# Mutations in a minibinder against molybdopterin synthase catalytic subunit 1

Target sequence: MNYLKLTFDKLEVGEINDLVAHESCGAISLFVGTTRDNFDGKTVVLLEYEAYEAMALKTMNQICEELRARWPDIKHIGIHHRLGTVPVKEASVVIAVSSPHRKSSLEAVHFAIDELKKSVPVWKKEQYADGEGCSEWKENKECSWSKSHRDNHIL

Starting binder sequence: HLSEEERKFYRLAKHLTMFFEWLDRNVGPVEYKIGKNGVEMELEIENPEIIEIVEKGMKEISKAMQKGDMDRAEKLLDEAFDKLLELLKRQ

Folding the sequences together gives this model.
């Protein structure tokens, strides 16, 4: 089973772990992406996430298909991403993979987070303590958008 | 303070930007410009099937935008992305 979710609710790692647990699996591997208090020497107070939800869910499903092709013994996969405001220390993303033995789940989680950062269309906006460098969703007087206005990705 | 039409345009513009950034990262270099009257882009890839899907999709999206039908433009973007994902899955 693939358990894919975009949610404004706080991510509960234990619930996601329980979704992927199975009696045939001796391993669950987890990645938990959290908000740090620092980016480029600036103090981060929170992150705000937006997504193109339809596209994000489709790309998450594509990641799962690739995981199962590379590691055929994977049992369950969980990918939950939080939207909206994510305070410092709280999780923005949880990836969970269960497998009979640890190698597949560890390798699959590593691959999955790299692919998620590359291909899942989730934007983040950092808020800093000094009010500097905050990305804004644009009201452009020229009414145009270009490559220079993109936010960089999760993590 | 934004009208419903302005909100729909900005939502579409965000989704188009996310689509182009995805394309740039996963397919090949793209330059793009999004305005109320449509989308301009330059795609640097060699796969003619990908070029056809993206160019046809952006042409239809631009036509819908020129008519002020941002909801249709959003649907056309979803359809273009579905075709693109299906093509890439076969490769």

The target is molybdopterin synthase catalytic subunit 1, and the binder is a 91-residue miniprotein. At the outset, binder helix 1 lies against target Tyr52, Met55, Ser119 and Trp123. Helix 3 runs from target Tyr52 past Lys58 to Glu65, while strand 1 pairs with the target backbone at Trp145. All structures and binding effects are computed from modelled interfaces, and none is measured.

Each candidate is made from and compared with the reference, the best design so far, initially the starting binder. Mutations always refer to the binder.

## H15A, E31S, E55K and K89R

It is through H15A, E31S, E55K and K89R that the binder is modified, and its predicted affinity falls sharply. In the reference, binder His15 rests on target Tyr52, and binder Glu31 and Lys89 form salt bridges with target Lys147 and Glu65, respectively. Binder Glu55 has no consistent partner. The candidate cannot be placed reliably on the target, and no single mutation can be blamed.

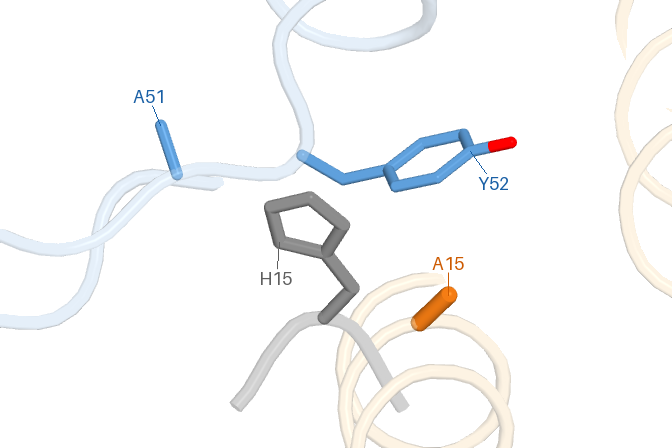
H15A is shown beside target Ala51 and Tyr52, with the old side chain gray, the new one orange and target residues blue. In every panel, a dashed line is a polar contact in that particular model; the discussion ignores those that don't recur across predictions.

## L85N

For the L85N variant, the predicted affinity declines. Binder Leu85 lies against target Lys58, whose long hydrocarbon stem suits a nonpolar neighbour. The polar amide of asparagine probably serves less well here, although the candidate's binding geometry is too uncertain to confirm this.

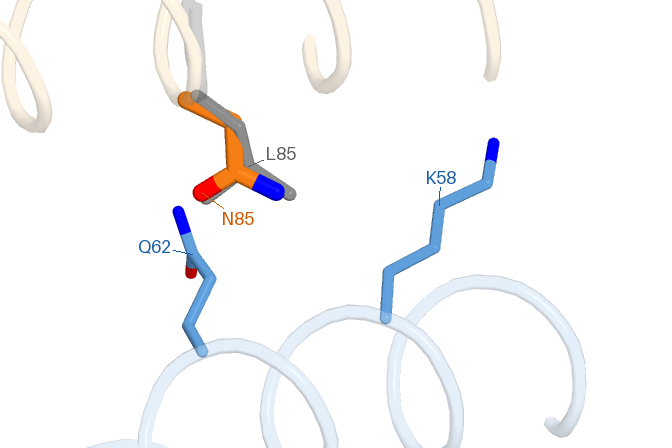
L85N is shown with target Lys58 and Gln62.

## H15W, T17I, Y32L and L77V

The short version for H15W, T17I, Y32L and L77V is that binding is likely much worse. In the reference, binder His15 and Leu77 both touch target Tyr52, binder Thr17 meets target Trp123, and binder Tyr32 covers target Ser146 and Lys147. Reshaping these surfaces together may spoil the fit, but no dependable complex emerges to show how.

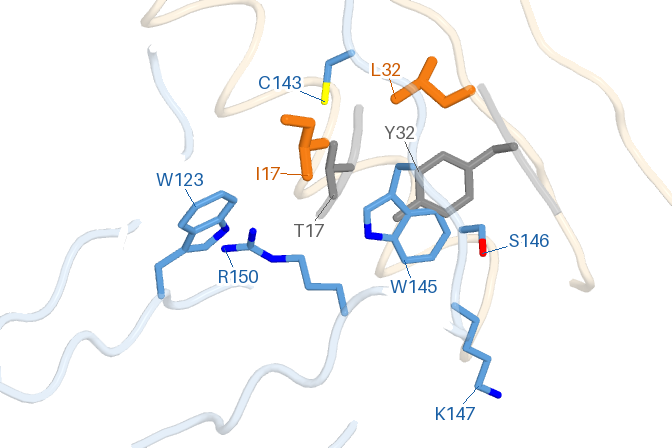
T17I and Y32L appear with target Trp123, Trp145, Ser146 and Lys147.

## F19H, D24F, V30F and E74R

With F19H, D24F, V30F and E74R, the binder's computed affinity falls steeply. The mutations replace binder Phe19, which lies against target Met55, and binder Asp24, which pairs with target Lys147 and Arg150. Binder Val30 and Glu74 only graze the target. A more polar ring beside the methionine is one plausible cost, but the mutations are not separated and the new arrangement is unresolved.

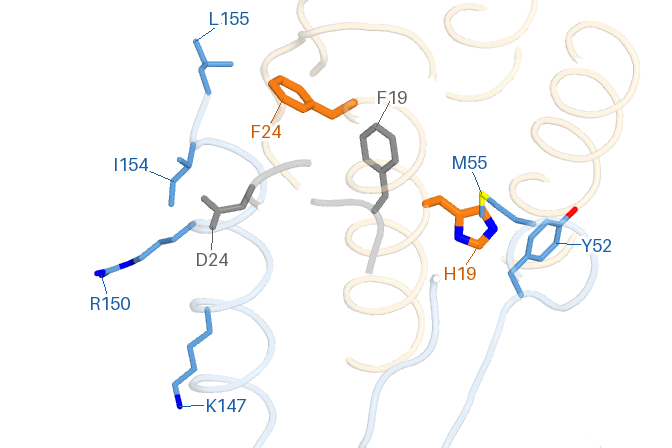
F19H and D24F appear with target Tyr52, Met55, Lys147 and Arg150.

## H15M, M18F, R25D and F81I

For the H15M, M18F, R25D and F81I variant, the modelled affinity declines. Besides the contact of binder His15 with target Tyr52, the reference has binder Met18 against target Ala51, Tyr52 and Trp123, binder Arg25 against target Lys118, and binder Phe81 against target Met55, Lys58 and Thr59. A rigid ring may fit less easily than flexible Met18, though without a trustworthy placement this is conjecture.

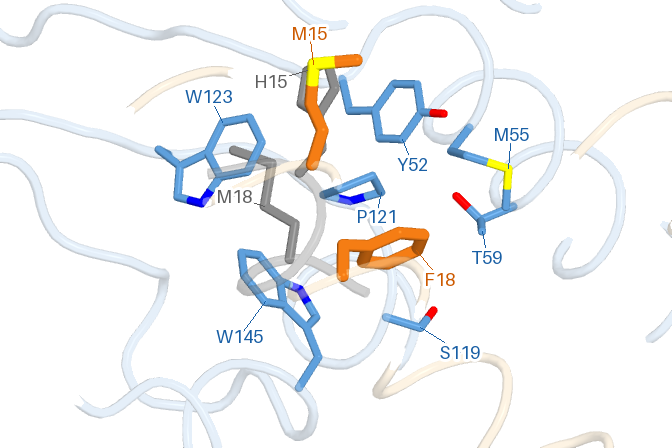
M18F and H15M are shown with target Tyr52, Met55, Pro121 and Trp123.

## D24E

For D24E, in short, the prediction is little or no change in binding. Binder Asp24 forms salt bridges with target Lys147 and Arg150, whereas the longer glutamate keeps the charge but finds no lasting partner. These bridges therefore seem to contribute little. The starting binder remains the reference.

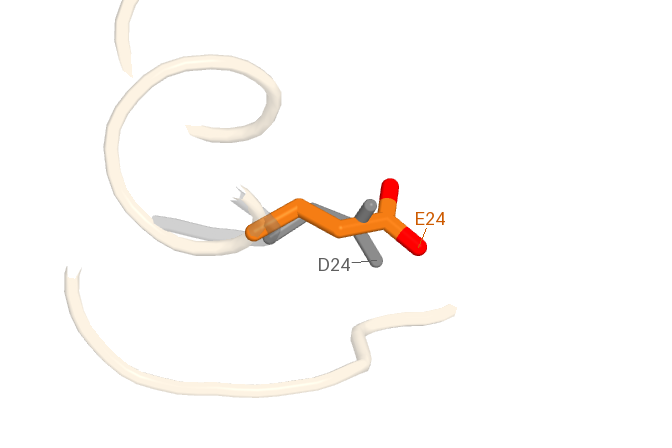
D24E is shown with the old binder laid onto the new pose and no target residue near enough to draw.

## E74Q

It is through E74Q that the binder is modified, and its predicted affinity rises. Binder Glu74 scarcely reaches target Tyr52, but Gln74 forms a hydrogen bond with it, and binder Asp78 gains a backbone hydrogen bond to the same tyrosine. A neutral amide, able to donate as well as accept, may suit this aromatic neighbourhood better than a carboxylate. E74Q is carried forward into the new reference.

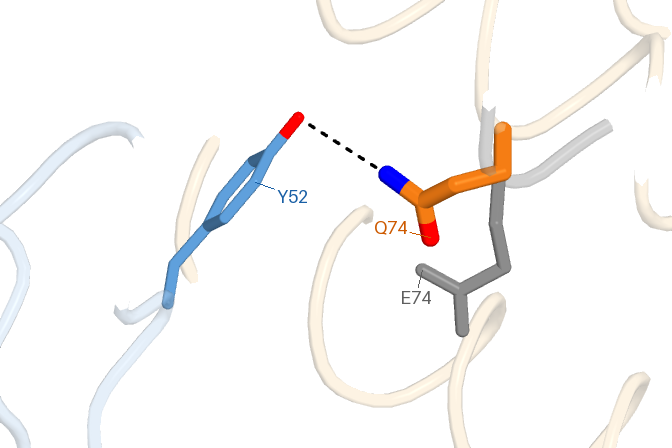
E74Q is shown beside target Tyr52.

## K33D and F81W

For the K33D and F81W variant, the computed affinity declines. Binder Phe81 now contacts target Tyr52, Met55 and Pro121, and tryptophan keeps the same partners. Binder Asp33 settles against target Ser146, which the lysine only brushes, and binder Glu31 loses its salt bridge to target Lys147. Either the bulkier ring or the charge reversal could be responsible.

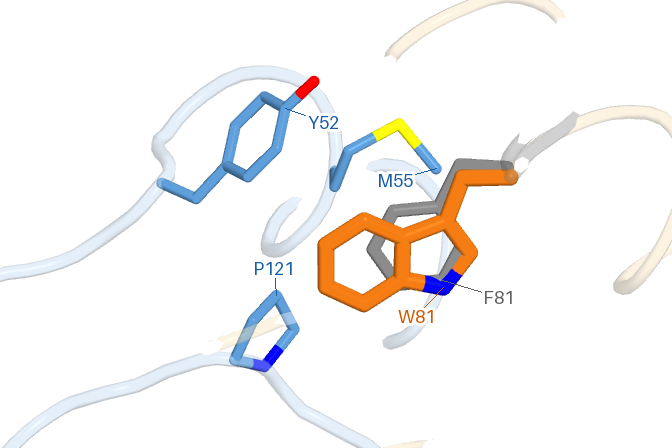
F81W appears with target Tyr52, Met55 and Pro121.

## D78I

The short version for D78I is that much weaker binding is expected. Binder Asp78 hydrogen-bonds to target Tyr52 through both side chain and backbone, and touches target Met55. Isoleucine rests against target Tyr52 and Ala54 without those bonds, and the bond from binder Gln74 also disappears. Nonpolar contact apparently cannot replace this polar network.

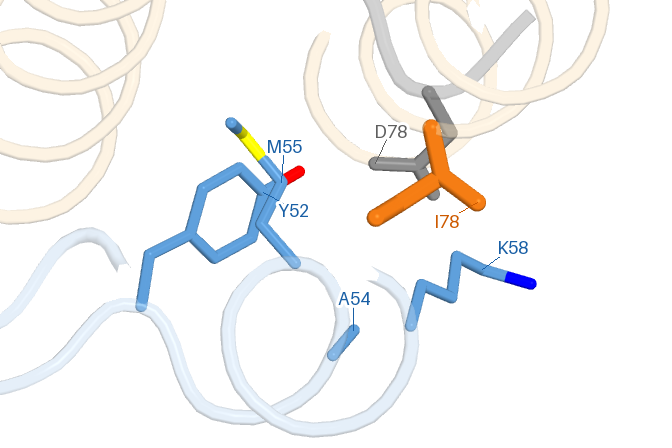
D78I is shown with target Tyr52, Ala54, Met55 and Lys58.

## E21D and F81V

With E21D and F81V, the binder's predicted affinity rises markedly. Binder Asp21 keeps the salt bridge to target Arg150 while giving up the glutamate's packing, and binder Val81 retains target Tyr52 and Met55 but not Pro121. Binder Leu85 gains a backbone hydrogen bond to target Gln62.

Shorter side chains may let the helices seat better, though neither mutation can be credited alone. The gain comes despite the loss of binder Gln74's hydrogen bond, Glu31's salt bridge and Tyr32's contact with target Ser146. Both mutations join E74Q in the reference.

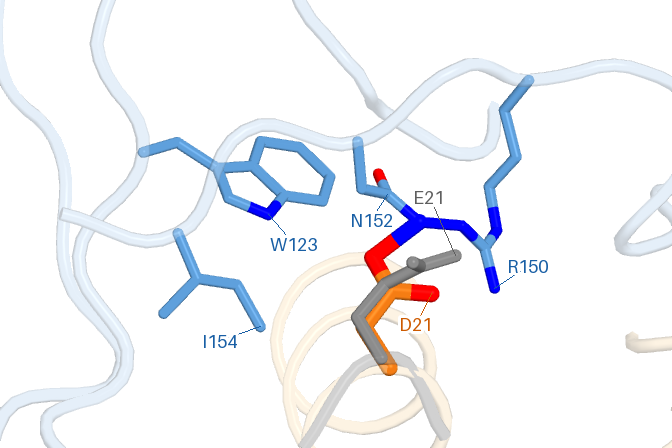
E21D appears with target Trp123, Arg150, Asn152 and Ile154.

## D78E

For the D78E variant, the modelled affinity declines. Binder Glu78 touches target Tyr52 but lacks the aspartate's hydrogen bond, and binder Val81 loses contact with that ring. Since the charge is unchanged, this result and D78I together suggest that the position needs a hydrogen-bonding group at the right reach.

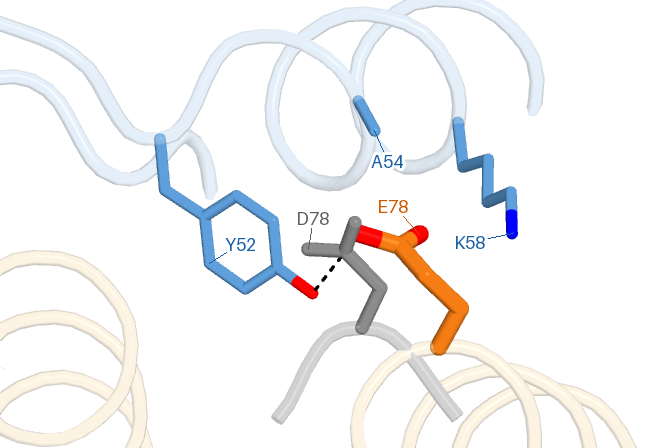
D78E is shown with target Tyr52, Ala54 and Lys58.

## H15L, T17Y, G35Y and K36M

For H15L, T17Y, G35Y and K36M, in brief, far worse binding is predicted. Binder positions 15 and 17 still meet target Tyr52 and Trp123, respectively, and positions 35 and 36 still lack stable contacts, but the binder shifts on the target. The large tyrosine at position 17 may force that movement, although the contacts alone do not explain the loss.

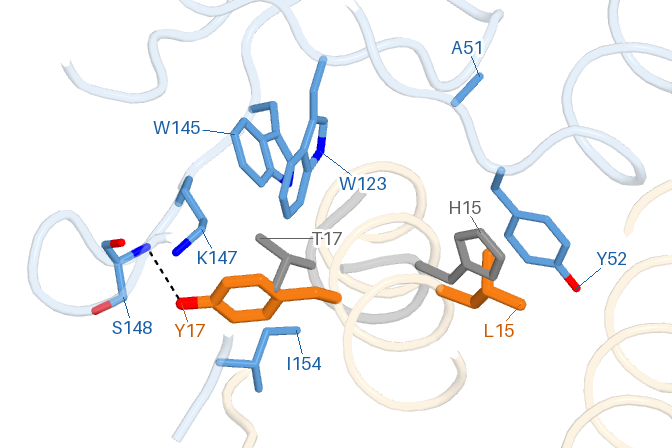
T17Y and H15L appear with target Ala51, Tyr52, Trp123 and Trp145.

## H15N, T17A, E31H and I50A

It is through H15N, T17A, E31H and I50A that the binder is modified, and its computed affinity rises. Binder Asn15 and Ala17 keep their predecessors' partners, target Tyr52 and Trp123, while binder positions 31 and 50 make no persistent contact before or after. The binder shifts, bringing its Met18, Phe19 and Arg25 against target Pro121, Tyr52 and Lys118, respectively. Smaller residues on helix 1 may make room for these neighbours, but no mutation is tested alone. All four enter the reference.

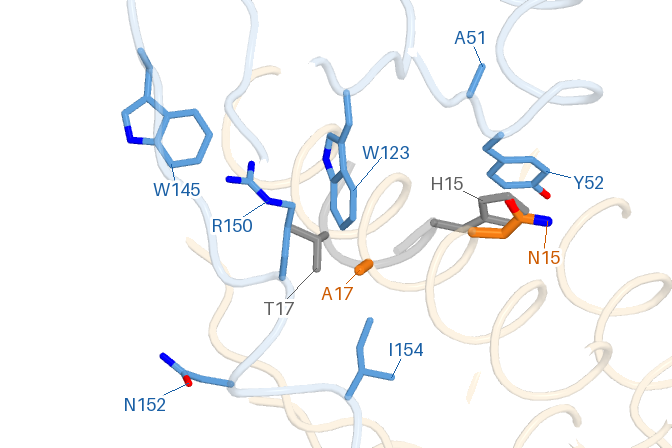
T17A and H15N are shown with target Ala51, Tyr52, Trp123 and Ile154.

## D24S and K89R

For the D24S and K89R variant, the predicted affinity holds steady. Binder position 24 stays without a regular partner, and Arg89 preserves the salt bridge to target Glu65. Binder Arg25 moves its packing from target Lys118 to Glu139, and strand 1 loses backbone hydrogen bonds from Tyr32 to target His153 and from Ile34 to target Leu155, at no evident net cost. The reference is unchanged.

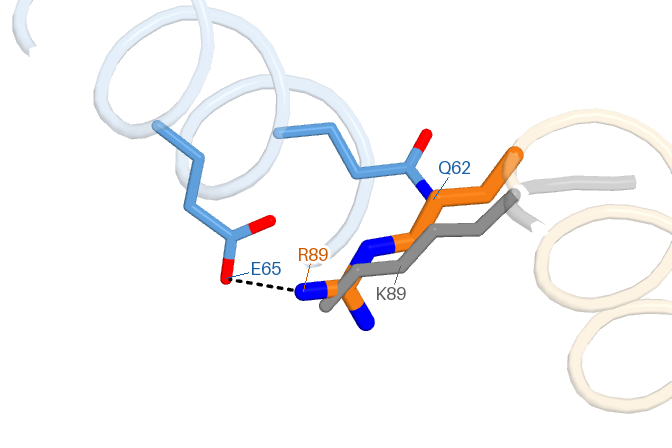
K89R appears with target Gln62 and Glu65.

## M18E, W22Y, R25D and V81H

The short version for M18E, W22Y, R25D and V81H is that binding is expected to be much worse. In the reference, binder Met18 nestles among target Glu50, Ala51, Tyr52, Pro121 and Trp123. Binder Trp22 and Val81 both touch target Met55, and binder Arg25 pairs with target Glu139. The candidate has no reliable placement, but its new acids would plausibly bury a charge at position 18 and repel the target glutamate at position 25.

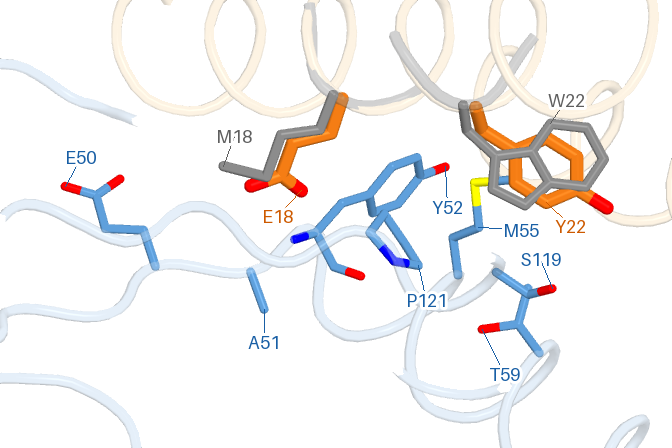
M18E and W22Y are laid onto the earlier design's pose beside target Glu50, Tyr52, Met55, Ser119 and Pro121.

## The resulting design

The best design carries H15N, T17A, E21D, E31H, I50A, E74Q and F81V. Its interface is modelled with confidence, and its predicted binding is far better than that of the starting binder.

Final binder sequence: HLSEEERKFYRLAKNLAMFFDWLDRNVGPVHYKIGKNGVEMELEIENPEAIEIVEKGMKEISKAMQKGDMDRAQKLLDEAVDKLLELLKRQ

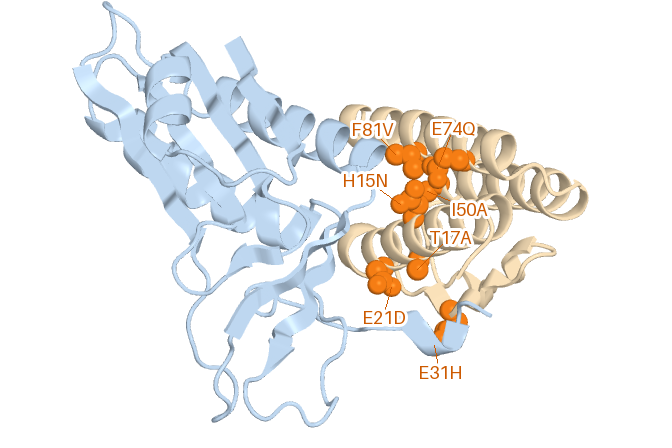
The final complex shows the target in pale blue and the binder in pale orange, with side chains that differ from the start as orange spheres.

## What the target asks of a binder

The predictions favor nonpolar cover for target Tyr52, Met55, Pro121 and Trp123, supplied by binder Met18, Phe19, Trp22, Leu77 and Val81. The clearest polar preference is for binder Asp78, which hydrogen-bonds to target Tyr52. Single mutations also support leucine over asparagine at binder position 85 and glutamine over glutamate at 74, although the glutamine's hydrogen bond does not persist. Compact residues at binder positions 15, 17, 21 and 81 are favored in combination, but small size is no guarantee, since H15A belongs to a poor candidate.

Around this core, binder Trp22 and Arg25 bond to the target backbone from Lys117 to Ser119, and strand 1 pairs with target His153 and Leu155. Binder Arg11 and Lys14 complement target Glu50, binder Asp82 complements target Lys58, and either lysine or arginine at binder position 89 serves target Glu65. Binder position 24 appears tolerant of glutamate or serine.

The predictions disfavor lengthening binder Asp78 or making it hydrophobic. More tentatively, since the evidence comes from grouped mutations, they argue against large aromatics at binder positions 15 and 17, tryptophan at 81, and acids at 18 and 25.